Designing a Minibinder for a DUF2383 Protein

The target is a DUF2383 domain-containing protein from Bacillota. Its site is a largely helical, methionine-rich surface bordered by charged residues.

Target sequence: MKNSKEILSSVVKTAQMGQVGIRSVLDTSMRPSLRKALESQLREYDSIETEAHTIASQRGWELRELDPGVRMMTDMMTRMKLHGRNTDSKIADMMIQGNTKGMVKGLKNLHQFPSSDSQVQMVSQKLLDCETANIRQMQGFL

Starting binder, 66 residues in three helices: MSEEIKEIARELAEVIKQMPQGNPDPEEAMGELAERLLRAAEEYEDEDDREWVIDFAQDLLELIKQ

Backbone model:
Amino acid sequence: MKNSKEILSSVVKTAQMGQVGIRSVLDTSMRPSLRKALESQLREYDSIETEAHTIASQRGWELRELDPGVRMMTDMMTRMKLHGRNTDSKIADMMIQGNTKGMVKGLKNLHQFPSSDSQVQMVSQKLLDCETANIRQMQGFL
Amino acid sequence: MSEEIKEIARELAEVIKQMPQGNPDPEEAMGELAERLLRAAEEYEDEDDREWVIDFAQDLLELIKQ
Repeated sequence: MKNSKEILSSVVKTAQMGQVGIRSVLDTSMRPSLRKALESQLREYDSIETEAHTIASQRGWELRELDPGVRMMTDMMTRMKLHGRNTDSKIADMMIQGNTKGMVKGLKNLHQFPSSDSQVQMVSQKLLDCETANIRQMQGFL
Repeated sequence: MSEEIKEIARELAEVIKQMPQGNPDPEEAMGELAERLLRAAEEYEDEDDREWVIDFAQDLLELIKQ
């Protein structure tokens, strides 16, 4: 079971997973419009992480960060999947799969662990909305 | 806990270096790494981290099937 602090930690780690995935993909050649979209998504994850840390600071909470091994493995898995010839459509496909995993985790957090902390609930909803919007954005590049 | 995942990541990086040469051994190496990831996942107490490690193993197994 997750309490509000654990939900907020989950939000931070999910945002950090998104950041790692995007940064790994940005090393690949792609159309400028796709690059701009991914850079915008990266900034969205940065904003969510910052909001989560601000909430934690106000409550005196120390949040758990993404495990360094998990971070390194995410980068390696992304590079493995991008080995060989890449297209914007392939990149968008990979991004949608990652965004979907984030969306599912966000939905589980909101439905299974409704937080009595309204700011934790709000930033959790923001992450879910971000994943959903990012999926729609990537659909345009398939 | 994190050290085993980092070691697996380093071994995966070596597999990636060999892929341009068409080495047929990548499937065996990735299968071994997937099994190690599944065992490492059992050592994680954090449910989010455990789920991600299991996802990595599943992704490797899916790549083998392609």

All structures and outcomes here are computed predictions, not laboratory measurements. Names such as M73 denote target residues, while binder residues go by position. Each candidate is made from, and compared with, the best design so far.

Problem: What follows from A to G at position 13, which grazes M76, and F to H at position 56, which lies against V70, M73, T74 and M77?

Solution: The candidate ranks better, and both substitutions are kept. Histidine gives up V70 but hydrogen-bonds to T74, so it may help by pairing a ring with a partner for that hydroxyl. Glycine's share cannot be separated.

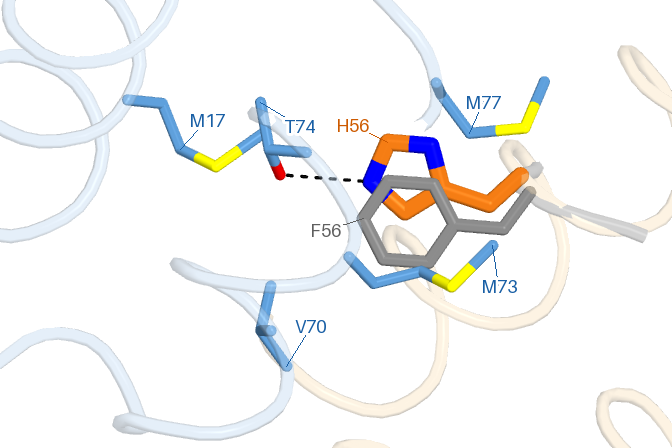
F to H at position 56 near M73, T74 and M77, with the old side chain gray, the new orange and target residues blue. Only one of the repeated predictions is pictured each time, with dashes for its possible hydrogen bonds; the text goes by what most predictions agree on, which may be fewer bonds.

Problem: Position 2 hydrogen-bonds to D67 and G69, 13 grazes M76, and 59 forms salt bridges with K81 and K101. What about S to L, G to V and D to E, respectively?

Solution: It ranks far worse. Glutamate keeps both bridges and valine meets M76, but leucine cannot make serine's hydrogen bonds, possibly loosening the first helix.

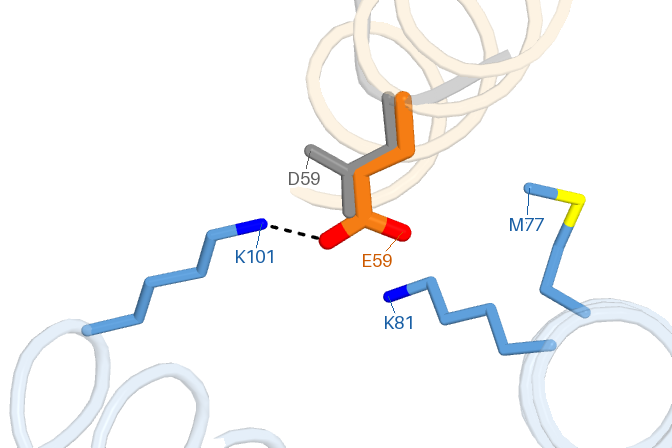
D to E at position 59, beside K81 and K101.

Problem: How do we fare with K to V at position 6, which touches P68, G69 and M72, and G to Y at position 13, beside M76?

Solution: The pair is predicted to impair binding. Valine retains only M72, while tyrosine rests on M76. Either lost reach or added bulk could be responsible.

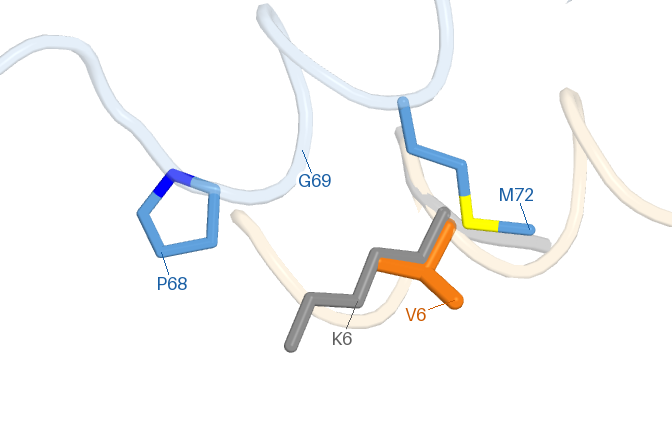
K to V at position 6, beside P68, G69 and M72.

Problem: Take E to P at position 28 and E to Q at position 42, both off the interface, plus L to I at position 63, skimming M77, M80 and K81. What happens?

Solution: The ranking hardly moves, consistent with unchanged contacts. None is kept.

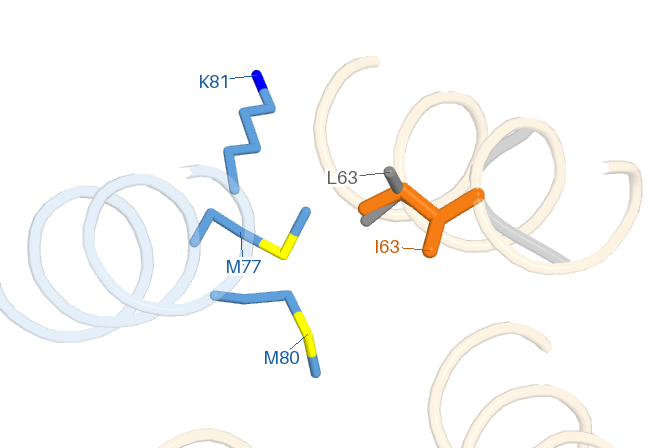
L to I at position 63, near M77, M80 and K81.

Problem: Position 12 nestles against M76, M77 and M80, and loop position 46 pairs with K13 and R64. What if they go from L to A and D to Q, respectively?

Solution: Predicted binding suffers greatly. Alanine reaches only M76, and neutral glutamine touches R64 without either salt bridge. Both losses plausibly matter.

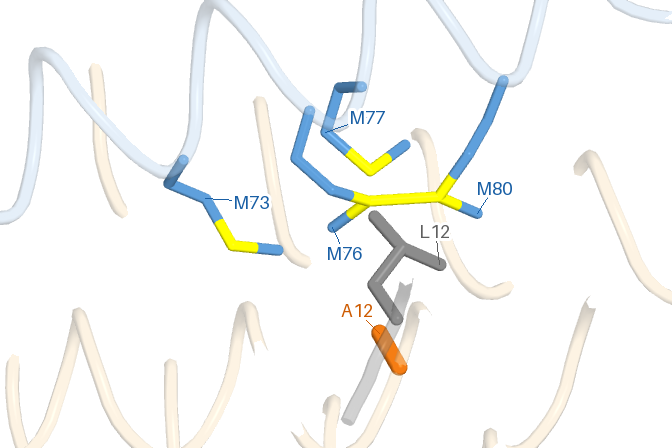
L to A at position 12, facing M76, M77 and M80.

Problem: Consider S to T at position 2, bonded to D67 and G69, I to M at position 5, against G69 and M73, and L to I at peripheral position 63. Where does this land?

Solution: About level, and it is set aside. Threonine keeps the D67 bond and methionine both contacts, which probably preserves the fit.

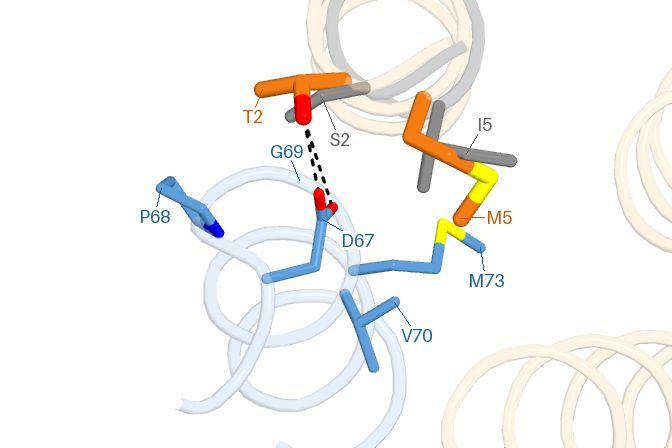
S to T at position 2 and I to M at position 5, near D67, G69 and M73.

Problem: Position 44 hydrogen-bonds to D67, 59 pairs with K81 and K101, and 60 touches M77. What comes of Y to H, D to K and L to M, respectively?

Solution: The candidate ranks worse. The D67 bond and M77 contact survive, but the new lysine faces two target lysines, making repulsion the likeliest cause.

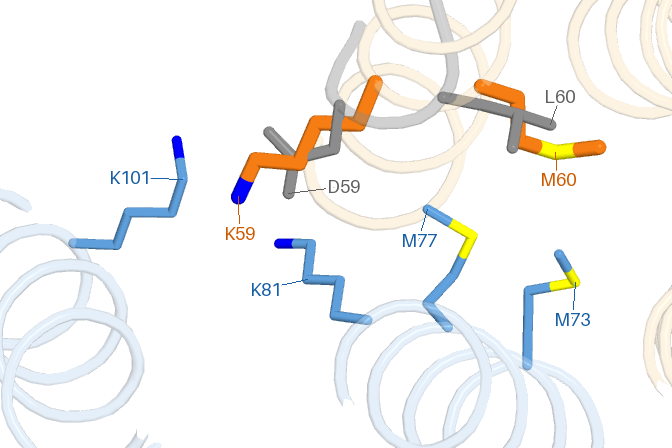
D to K at position 59 and L to M at position 60, near M77, K81 and K101.

Problem: In the third helix, position 49 pairs with K13, 56 bonds to T74, and 63 skims M80. What about D to E, H to R and L to N, respectively?

Solution: These sharply impair predicted binding. Glutamate switches to R64, and asparagine meets M80. Arginine loses the T74 bond and M77 contact and brings positive charge near K101, a plausible culprit.

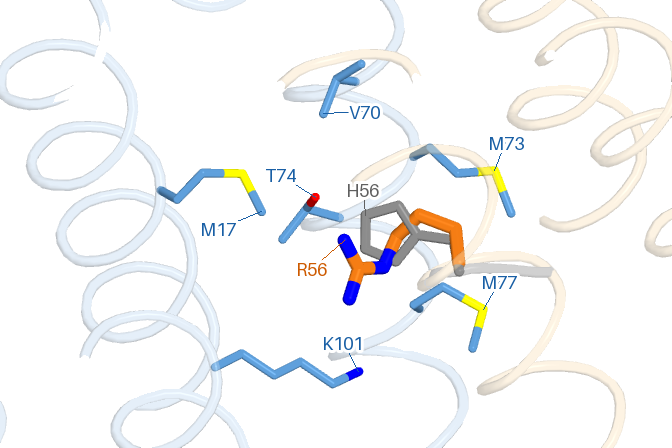
H to R at position 56, near T74, M77 and K101.

Problem: Try P to K at position 20, which brushes H83, E to D at position 45, off the interface, and L to M at position 60, against M77. What results?

Solution: Binding is predicted to improve, and all three carry forward. Lysine lies more fully against H83, methionine keeps M77, and aspartate makes no lasting contact. Lysine's reach may help, though no substitution is isolated.

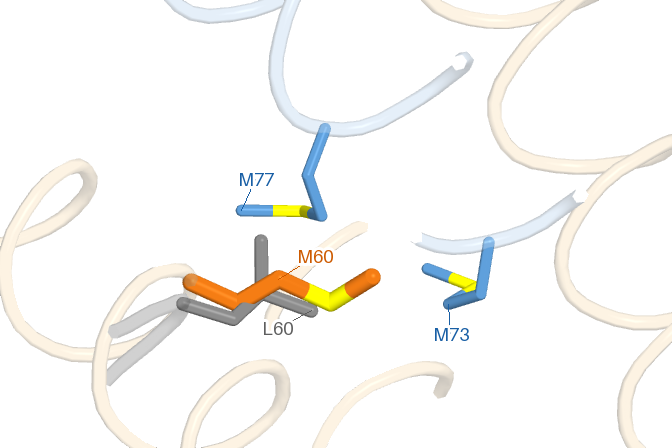
L to M at position 60, beside M73 and M77.

Problem: What follows from K to M at position 6, along P68, G69 and M72, and D to N at position 49, paired with K13 but near the like-charged D67?

Solution: The rank is essentially unchanged, and neither is adopted. Methionine keeps lysine's contacts. Asparagine loses the bridge but bonds to D67's backbone and removes a likely repulsion, perhaps an even trade.

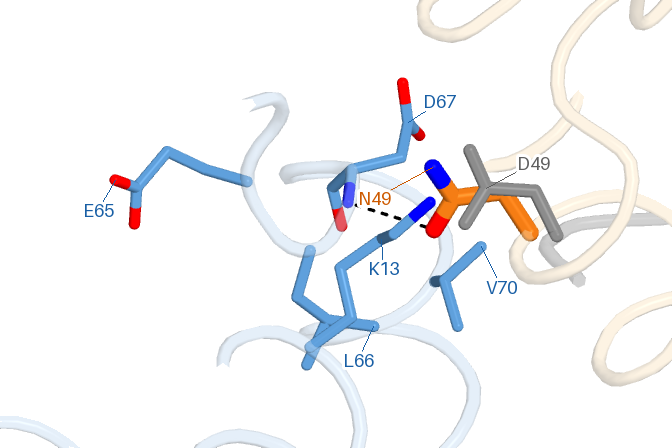
D to N at position 49, near K13, D67 and V70.

Problem: How about I to L at position 8, just reaching M73, and M to L at position 30, resting on M80?

Solution: They make little difference and are not kept. Both contacts persist, suggesting that similar hydrophobic side chains serve equally here.

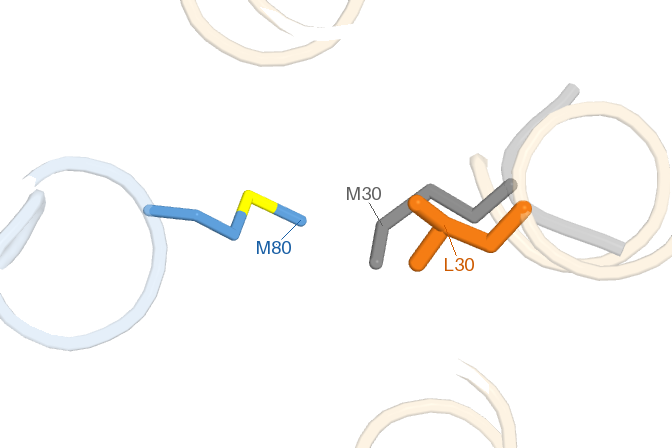
M to L at position 30, beside M80.

Problem: Position 2 now only brushes D67 and G69, while 5 covers G69 and M73. What do S to K and I to H, respectively, do?

Solution: The design ranks much worse. Lysine finds no lasting partner, histidine trades M73 for V70, and positions 6 and 9 lose contacts. The first helix seemingly sits less snugly.

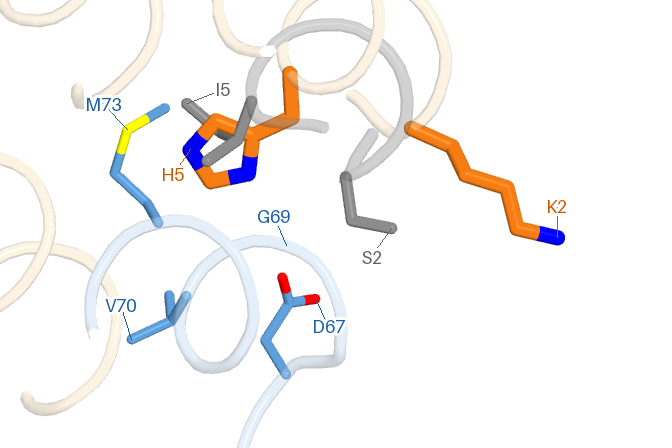
I to H at position 5 and S to K at position 2, near D67, G69 and M73.

Problem: Suppose I to F at position 16, against R79 and M80, accompanies D to N at position 49, paired with K13. What then?

Solution: Predicted binding holds about steady, and neither is retained. Asparagine bonds to the E65 and D67 backbone. Phenylalanine gains H83 while position 19 loses M80 and H83, changes that may cancel.

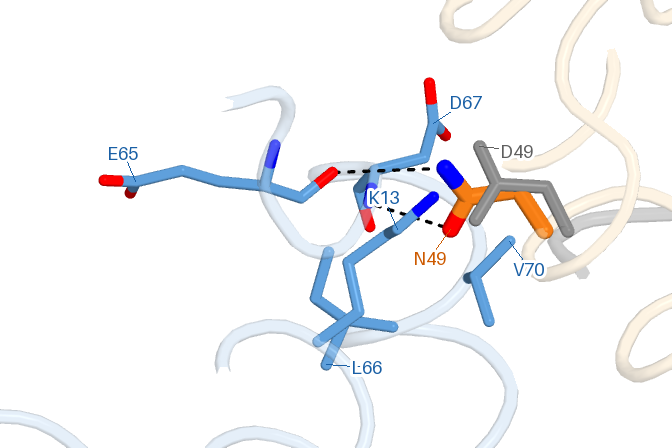
D to N at position 49, near K13, E65 and D67.

Problem: Position 30 touches M80, 46 bridges to K13 and R64, and 63 skims M77, M80 and K81. How do M to R, D to N and L to I, respectively, fare?

Solution: Together they rank far worse. Asparagine replaces two salt bridges with one hydrogen bond to K13, and arginine sets a charge beside hydrophobic M80. Either seems likelier to blame than isoleucine, which was tolerated earlier.

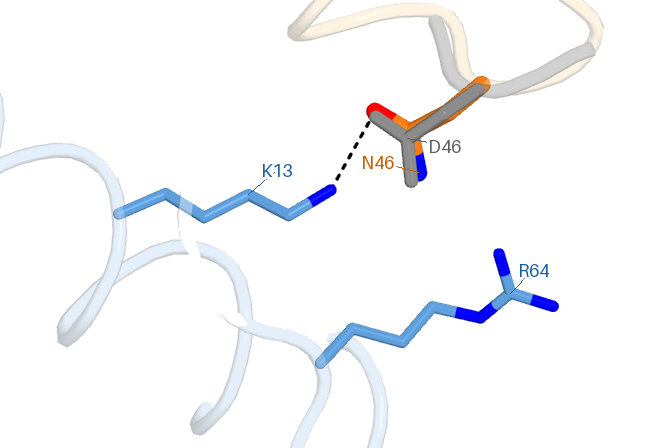
D to N at position 46, beside K13 and R64.

Problem: What if D to N at position 46, the partner of K13 and R64, joins D to S at position 48, which bridges to K2 and K105 and bonds to S10?

Solution: This impairs predicted binding. Asparagine makes only glancing contact and serine nothing lasting, suggesting that this positive patch favors negative partners.

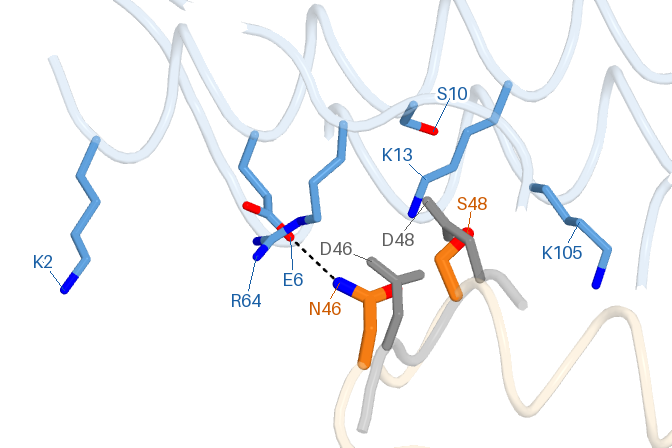
D to S at position 48 and D to N at position 46, near K2, K13, R64 and K105.

Problem: Position 8 grazes M73, 16 touches R79 and M80, and 30 also meets M80. What comes of I to L, I to V and M to S, respectively?

Solution: A much worse ranking. Leucine still grazes M73, but valine loses R79 and serine scarcely reaches M80. The smaller side chains probably leave this patch poorly covered.

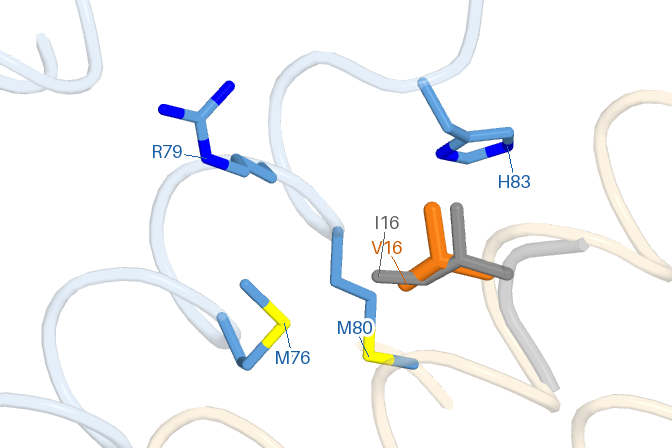
I to V at position 16, near R79 and M80.

Problem: What about I to L at position 8, at the edge of M73, with D to N at position 49, paired with K13?

Solution: It ranks about the same and is not adopted. Hydrogen bonds to the E65 and D67 backbone again appear to offset the lost bridge.

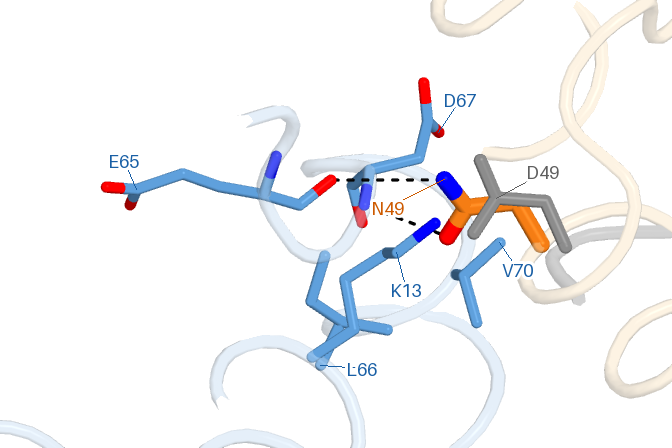
D to N at position 49, beside K13, E65 and D67.

The best design overall ranks better than the start and has a confidently predicted interface. It carries A to G at position 13, P to K at 20, E to D at 45, F to H at 56 and L to M at 60.

Final sequence: MSEEIKEIARELGEVIKQMKQGNPDPEEAMGELAERLLRAAEEYDDEDDREWVIDHAQDMLELIKQ

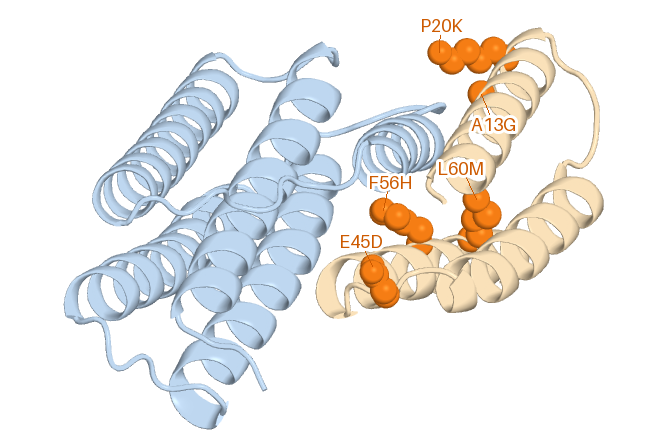
The final complex, with the target pale blue, the binder pale orange and side chains that differ from the start as orange spheres.

Because substitutions always come in groups, lessons about single positions are inferences. The predictions favor substantial hydrophobic side chains at binder positions 5, 12, 16, 30 and 60, covering M73, M76, M77 and M80. Tryptophan at 52, never varied, spans K13, T14, M17, L66, V70 and K105. Histidine at 56 suits T74, and lysine at 20 may help at H83.

Around this core, the predictions favor acids at 46, 48 and 59, facing the target's lysines and R64, while 49 also accepts asparagine. They disfavor shrinking the hydrophobic side chains or making them polar, neutralizing 46 and 48, and placing positive charge at 56 or 59, near K101.